Swaps in an antibody Fv against a bacterial helix-turn-helix regulator

Target, a bacterial helix-turn-helix transcriptional regulator: MMKPSKIRERYAEQLVANFDSKFFKVLSEPVRVQILKFLILNGSSDIGSIAQALPQDRSVISRHLKFMHEAEILSCEKVSRNVYYDVNAGAIREKLESIAVSIAKCMAECGPCAR

Starting Fv, numbered sequentially along each chain: VH: EVKLVESGGGLVKPGGSLKLSCAASGFTFSERSFSWVRQTADKRLEWVASISNSGSTYYSGSVKGRFTISRDIARNILYLQMSSLRSEDTAMYYCARQGFGLNYLGYWGQGTLVTVSA VL: DVVVTQTPLSLPVSLGDQASISCRSSQSLLNSLGSNGLEWYLQKPGQSPKLLIYKASNRSSGVPDRFSGSGSGTDFTLKISRVEAEDLGVYYCFQSLEDVLTFGGGTKLEIK

This is the structural model for those sequences.
């Protein structure tokens, strides 16, 4: 049976691991937030469409899209010869919920932290 | 695309050891939690072990002390080291990727068969 | 350990029928955020299990809307509004709330 302090340590390490993820690093960049906004408003879009809506050139936008896809913030689908990006809303929601669950578990195990 | 491929199954005598591997691709391995789940011939499913994205490990009572779950983050491989094998450990072993910090099993491999027989 | 119990163990149907499978948990599966740690999996013949429903009522990607999950706390139901041939196989409920995870015994959906 694990001691209460060891249980708290496990939950704290889990919470830190969830915060220390590509998800937050990728979203800290304003251009990527603007890409996210564009895709929320317009749906699945190719690189050309996204680049036309933003001041950065196509190669810069392409690199941002790749980072956002690797972080699972965007999904990517090849349709014929074209590559389309879309918001990966399910993965984003799941990541945020996992952080909320981790905080709740830490609060439950830390008595005073439960407040 | 998320892909999970198990290997290392085979025929082993009781008391023996075997190490299973699960090669993963299509996602950031270090940010995910994983489980091993086994299925016996009667089609029952049993969770075996999990490893969290922080490295914490969890075991079912039936395998605790005999099996060790581990991972190689650099190579994107999940392992299950099985020791002191019994006939009851005979099953198809699946690796599965969990949700972010959640325990549901979103993606499953094809499985690798372990047979423990005298 | 949390025990989850499925009924029925076998469910013969005709194609086009509605099917309903029950899962009952020995403990509440509600977490502190009001979500239920309860999943449904389908294993078709010769295949690995596939996630159908997570957190009691959310369909996994690519799962047809004829599948629906409902319930909260200890009592959960999976419904298939119009059974198709591709839906045949074994259905499992699974509790994902605790650190020790458990499956139900399975329900075989088969043609009469």
């Amino acid at each position: 049976m694990m001691k209460p302090s060891k249980i708290r340590e496990r939950y704290a390490e889990q919470l830190v691991a969830n915060f220390d993820s590509k998800f937050f690093k990728v979203l800290s960049e304003p251009v990527r937030v603007q890409i996210l906004k564009f895709l929320i408003l317009n749906g699945s879009s190719d690189i050309g469409s996204i680049a036309q809506a933003l001041p950065q050139d196509r190669s810069v936008i392409s690199r941002h899209l790749k980072f956002m896809h690797e972080a699972e913030i965007l999904s990517c689908e090849k349709v014929s010869r074209n590559v389309y990006y879309d918001v990966n809303a399910g993965a984003i929601r799941e990541k945020l919920e996992s952080i909320a669950v981790s905080i709740a578990k830490c609060m439950a195990e830390c008595g005073p932290c439960a407040r | 695309e998320v892909k999970l491929v198990e290997s290392g199954g085979g025929l082993v005598k009781p008391g023996g050891s075997l190490k299973l591997s699960c090669a993963a691709s299509g996602f950031t391995f270090s940010e995910r939690s994983f489980s091993w789940v086994r299925q016996t011939a009667d089609k029952r499913l049993e969770w075996v072990a999990s490893i969290s994205n922080s490295g914490s490990t969890y075991y079912s009572g039936s395998v605790k002390g005999r099996f060790t779950i581990s991972r190689d983050i650099a190579r994107n491989i999940l392992y299950l080291q099985m020791s002191s094998l019994r006939s009851e450990d005979t099953a198809m072993y699946y690796c599965a990727r969990q949700g972010f910090g959640l325990n549901y099993l979103g993606y499953w491999g094809q499985g690798t068969l372990v047979t423990v027989s005298a | 350990d949390v025990v989850v119990t499925q009924t029925p163990l076998s469910l013969p149907v005709s194609l086009g029928d509605q099917a309903s499978i029950s899962c009952r948990s020995s403990q509440s599966l509600l977490n502190s955020l009001g979500s239920n740690g309860l999943e449904w999996y389908l294993q078709k013949p010769g295949q690995s299990p596939k996630l159908l429903i997570y957190k009691a009522s959310n369909r996994s990607s690519g799962v047809p809307d004829r599948f629906s999950g409902s319930g909260s706390g200890t009592d959960f139901t999976l419904k298939i509004s119009r059974v198709e041939a591709e839906d045949l196989g074994v259905y499992y409920c699974f509790q994902s709330l605790e650190d020790v995870l458990t499956f139900g015994g399975g329900t075989k959906l088969e043609i009469k």

All structures and outcomes here were computed, and none was measured.

The first trial was heavy T28I+E31G+F100Y. Heavy T28 had hydrogen-bonded to the target's E70 backbone, heavy E31 had met target S21 and K22, and heavy F100 had rested against target E72, E94 and K95. The variant was predicted to come out ahead and became the current lead. Heavy I28 settled against target K22 and A71, G31 only grazed target D20, and Y100 added a backbone hydrogen bond to target E94. Heavy R97 gained a salt bridge to target E72, while heavy T57 lost its bond to target R10. Firmer contact with the glutamates may have helped, though no swap was isolated.

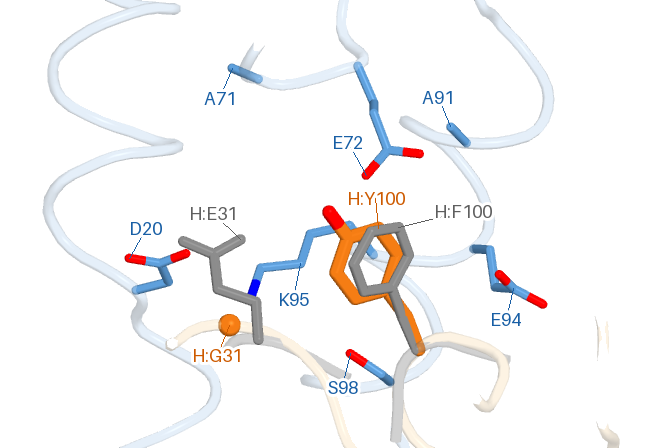
Heavy F100Y and E31G near target D20, E72, E94 and K95, with old side chains gray, new ones orange and target residues blue. These views use one predicted model apiece and draw its polar contacts as dashes; some don't hold up in repeat predictions, and the text doesn't count them.

Next came heavy I28Q+R97L+L102V, replacing the contacts with target K22 and A71, E72, and E94, respectively. Predicted binding was far looser, and the complex could not be placed reliably. Leucine cannot form a salt bridge, so losing heavy R97 was one plausible cause.

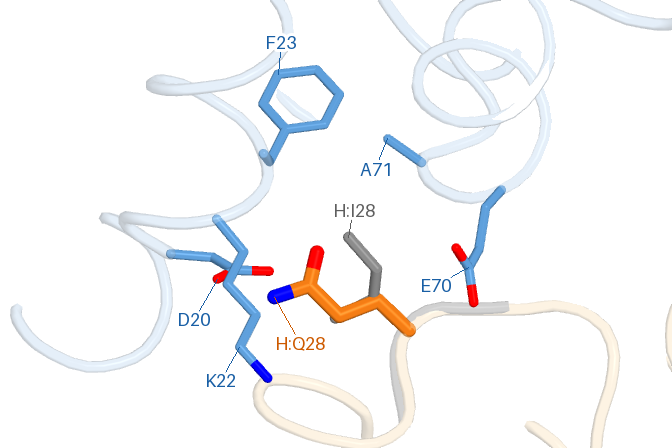
Heavy I28Q, overlaid on the earlier pose, near target K22, F23 and A71.

In heavy S52G+S56E+L102E, the old residues had hydrogen-bonded to target Q14, brushed R10 and leaned on E94, in that order. Predicted affinity stood far below the current lead's, with no dependable binding mode. A glutamate at heavy 102 would probably have been repelled by target E94 and E97.

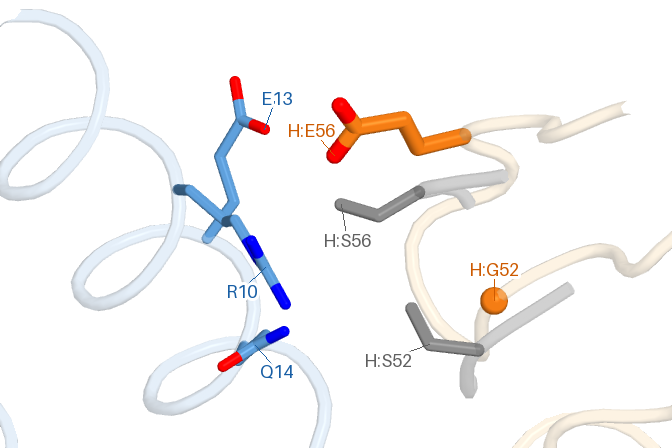
Heavy S56E and S52G near target R10, E13 and Q14.

Heavy N53L+Y100D changed the asparagine bonded to target Q14 and N18 and the tyrosine lying against target E94 and K95. Predicted affinity fell sharply, and the docking was uncertain. Leucine lacks the amide's hydrogen bonding, and aspartate would have traded a broad ring for negative charge among glutamates.

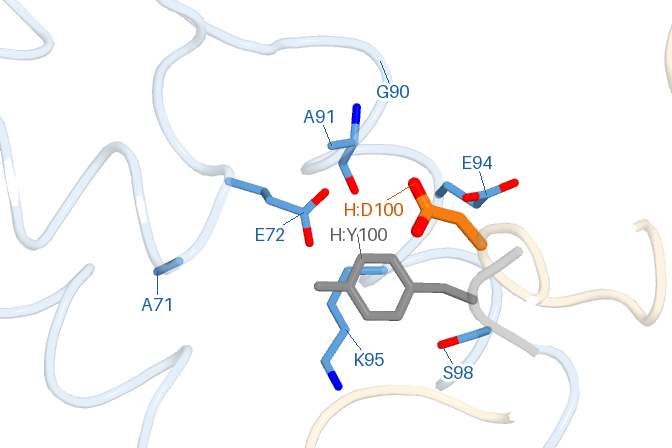
Heavy Y100D, overlaid on the earlier pose, near target E72, E94 and K95.

Heavy S54T+Y58D+Y104R followed. The serine had touched target E13 and bonded to Q14, heavy Y58 had lain against target R10, and heavy Y104 had bonded to target E94. The prediction was a large setback, without a credible complex. Both new charges looked complementary, so perhaps they could not replace the rings' shape.

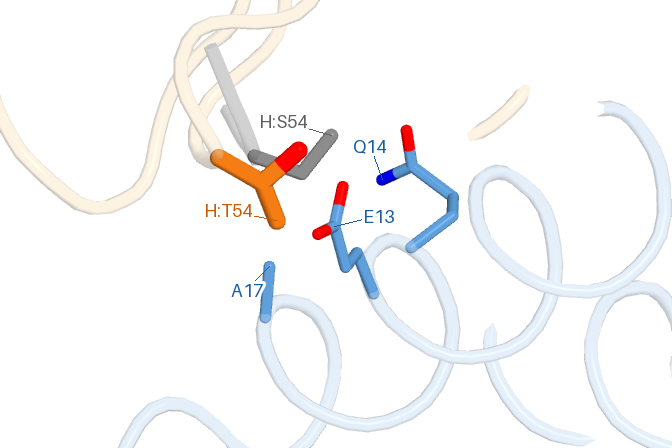
Heavy S54T, overlaid on the earlier pose, near target E13, Q14 and A17.

Heavy G26I+R32H+Y100I altered a glycine skimming target E70, an arginine paired with target E72, and the tyrosine at target E94 and K95. It was flagged for a large predicted affinity loss and found no convincing placement. Histidine, shorter and mostly neutral, was probably a poor substitute in the salt bridge.

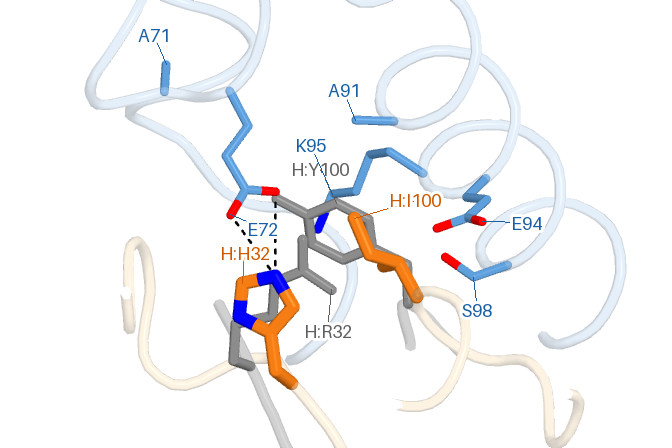
Heavy Y100I and R32H near target E72, E94 and K95.

Heavy R32Y+Y100F revisited that arginine and tyrosine. It was predicted to finish far behind the current lead, its position on the target unresolved. The starting design had docked with heavy F100, so suspicion fell more on the lost charge at heavy 32.

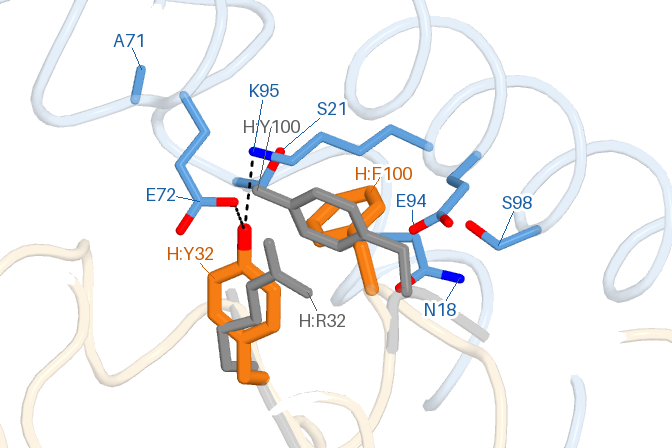
Heavy Y100F and R32Y near target E72, E94 and K95.

Heavy R32Y+Y58S+Y104F changed the partners of target E72, R10 and E94, respectively. The modelled binder held on far more loosely, with no trustworthy orientation. This fit a need for heavy R32, although the ring at heavy 58 and the hydroxyl at heavy 104 had gone too.

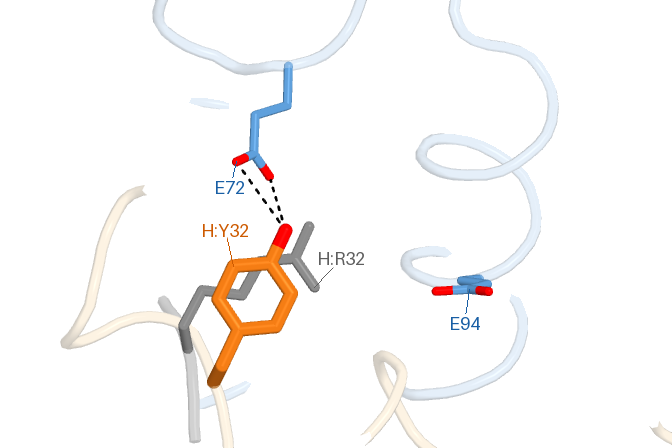
Heavy R32Y near target E72 and E94.

In heavy I28A+S56D+Y58Q, the isoleucine had covered target K22 and A71, while the other two had sat by target R10. Expected affinity stood well below the current lead's, and the pose was unreliable. Lost nonpolar surface at heavy 28 and 58 may have outweighed any attraction between the aspartate and target R10.

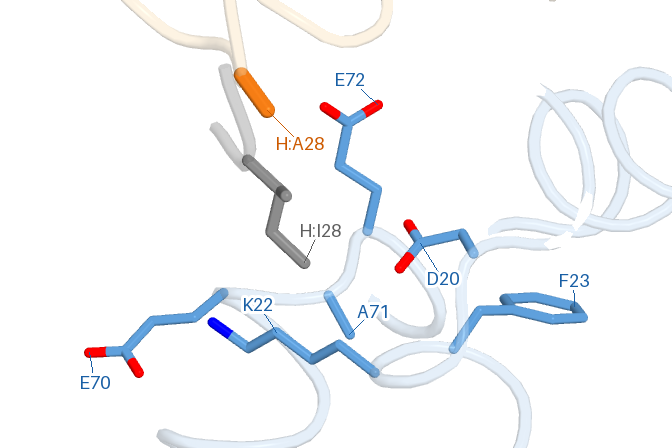
Heavy I28A near target K22, F23 and A71.

The next trial combined heavy S54A+L102K with light Y54Q. Heavy S54 had engaged target E13 and Q14, heavy L102 had rested on target E94, and light Y54 had made no lasting contact. Predicted affinity rose, and this became the current lead. Heavy A54 still lay against target Q14, heavy K102 formed a salt bridge with target E97, and light Q54 just reached target E94. Heavy I28 also picked up target F23, while light L33 left target V101. A lysine facing an acidic helix was a reasonable explanation, but the three swaps shared the credit.

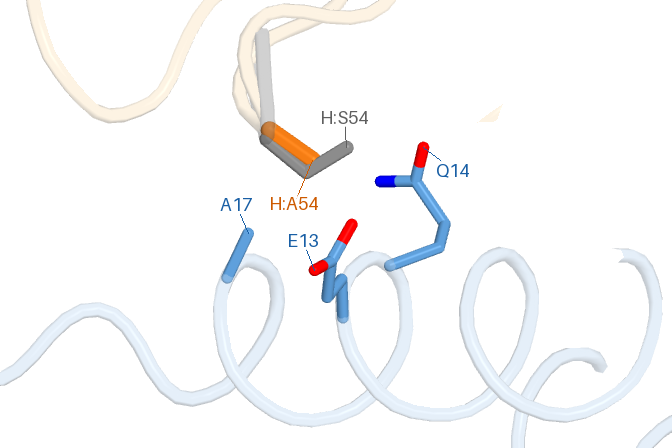
Heavy S54A near target E13, Q14 and A17.

Heavy S52T+Y104W replaced a serine now only glancing off target Q14 and the tyrosine bonded to target E94. The prediction was a setback. Heavy T52 gained a hydrogen bond to target Q14, but heavy W104 lost its bond and most of its contact with target E94. The tyrosine's interaction was apparently worth more than the new one.

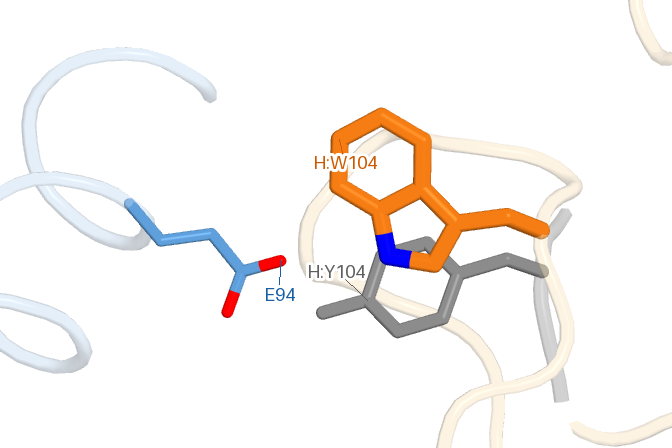
Heavy Y104W beside target E94.

Heavy S56T came with light K55N. The serine had been at the fringe of target R10, and the lysine, originally paired with target E97 and close to R93, no longer had a steady partner. The pair was flagged for a predicted affinity gain and became the current lead. Neither new residue held a contact, though heavy K102 now lay against target E94. The contacts did not really explain the gain.

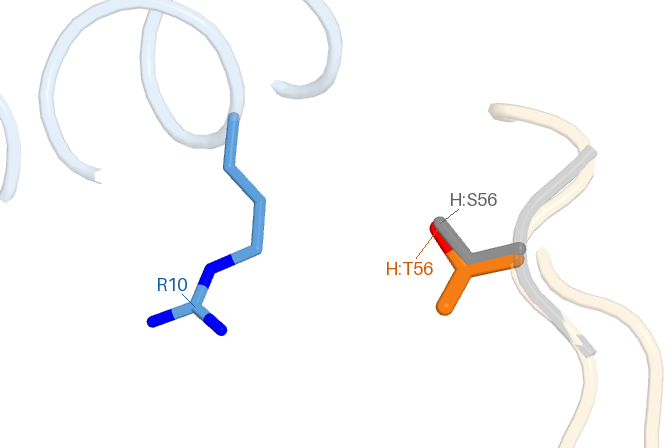
Heavy S56T near target R10.

Heavy R97K+G101L changed an arginine paired with target E72 and a glycine just within reach of target S98. It was predicted to land far behind the current lead. Heavy K97 kept the salt bridge and heavy L101 pressed against target E94, S98 and V101, but heavy K102 lost its packing against target E94. The leucine may have distorted the loop, or lysine may have fitted less well than arginine.

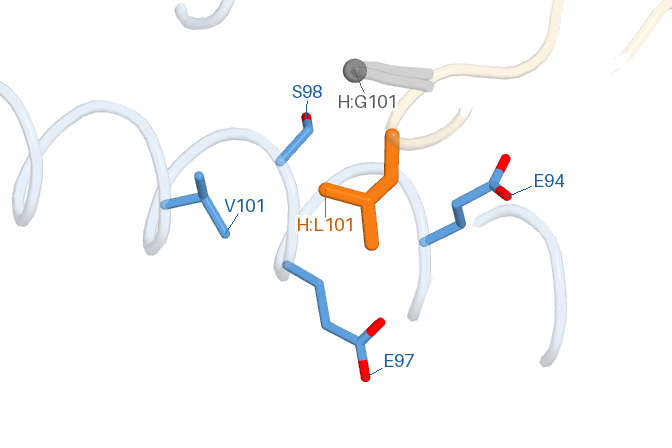
Heavy G101L near target E94, E97, S98 and V101.

In heavy F27I+N53S+G99S, the old residues had leaned on target E72, bonded to Q14 and N18, and grazed E94, respectively. Modelled binding was much looser, and no arrangement was convincing. The smaller side chains at heavy 27 and 53 may have fallen short of their partners.

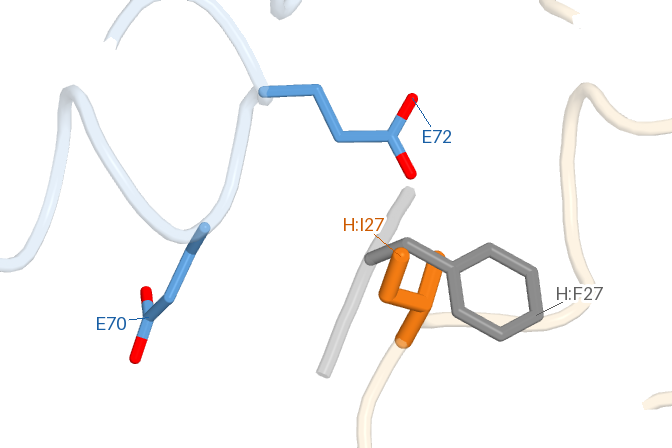
Heavy F27I near target E70 and E72.

Heavy S30T+R97P+Y100G replaced a serine at the edge of target D20 and K22, the arginine at target E72, and the tyrosine, which by now also hydrogen-bonded to that glutamate. Predicted affinity stood far below the current lead's, with no reliable complex. Stripping two partners from target E72 probably hurt, and proline could also have strained the loop's base.

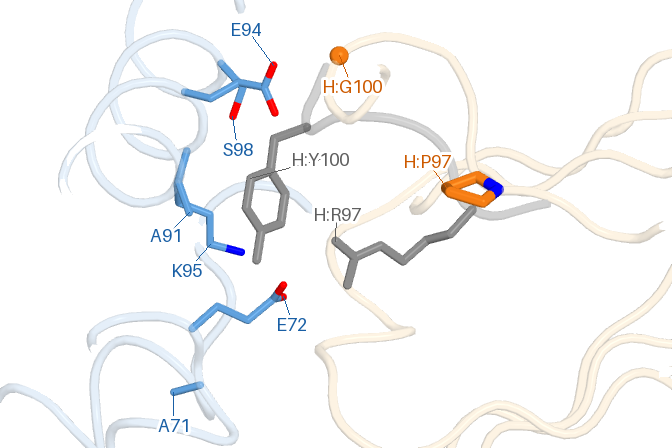
Heavy Y100G and R97P, overlaid on the earlier pose, near target E72, E94 and K95.

Heavy G26N+F27R+A54W changed a faint contact with target E70 and closer ones with E72 and Q14, respectively. Predicted affinity fell steeply, and the docking was again uncertain. Tryptophan may have been too bulky against the helix, and an arginine near target E72 did not rescue the combination.

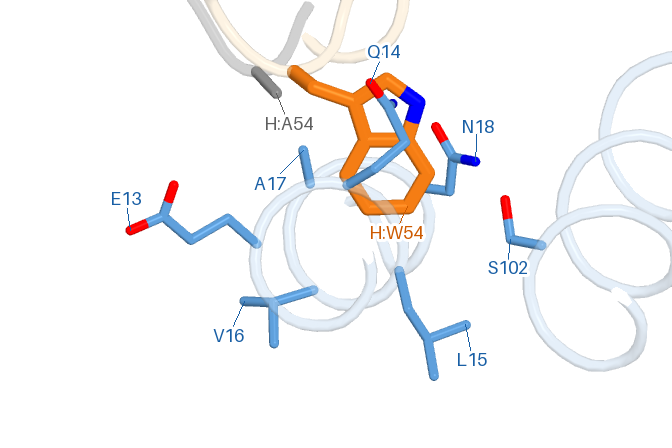
Heavy A54W, overlaid on the earlier pose, near target E13, Q14, A17 and N18.

The best design carried heavy T28I+E31G+S54A+S56T+F100Y+L102K and light Y54Q+K55N. It was predicted to bind far better than the start, with moderate confidence in the interface.

Final sequence: VH: EVKLVESGGGLVKPGGSLKLSCAASGFIFSGRSFSWVRQTADKRLEWVASISNAGTTYYSGSVKGRFTISRDIARNILYLQMSSLRSEDTAMYYCARQGYGKNYLGYWGQGTLVTVSA VL: DVVVTQTPLSLPVSLGDQASISCRSSQSLLNSLGSNGLEWYLQKPGQSPKLLIQNASNRSSGVPDRFSGSGSGTDFTLKISRVEAEDLGVYYCFQSLEDVLTFGGGTKLEIK

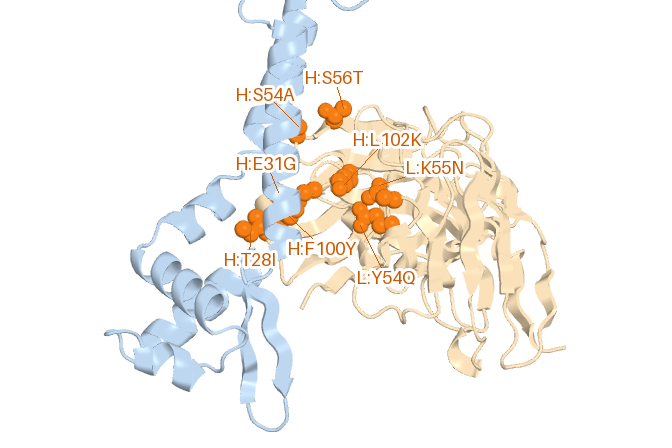
The final complex, with the target pale blue, the binder pale orange and the changed side chains as orange spheres.

The predictions favored a binder built around target E72 and E94. Target E72 took salt bridges from heavy R32 and R97, packing from F27 and a hydrogen bond from Y100. Target E94 was held by heavy Y100, which also covered target K95, by the tyrosine at heavy 104, and by heavy K102, whose salt bridge had shifted there from target E97. Around this core, the preferred residues were a nonpolar heavy I28 against target K22, F23 and A71, an amide at heavy 53 for target Q14 and N18, and a small side chain at heavy 54.

The predictions argued against removing either arginine, putting acids at heavy 100 or 102, adding bulk at heavy 54 or 101, and replacing heavy Y58 or Y104. Every swap was tested in company, so these preferences remain inferences.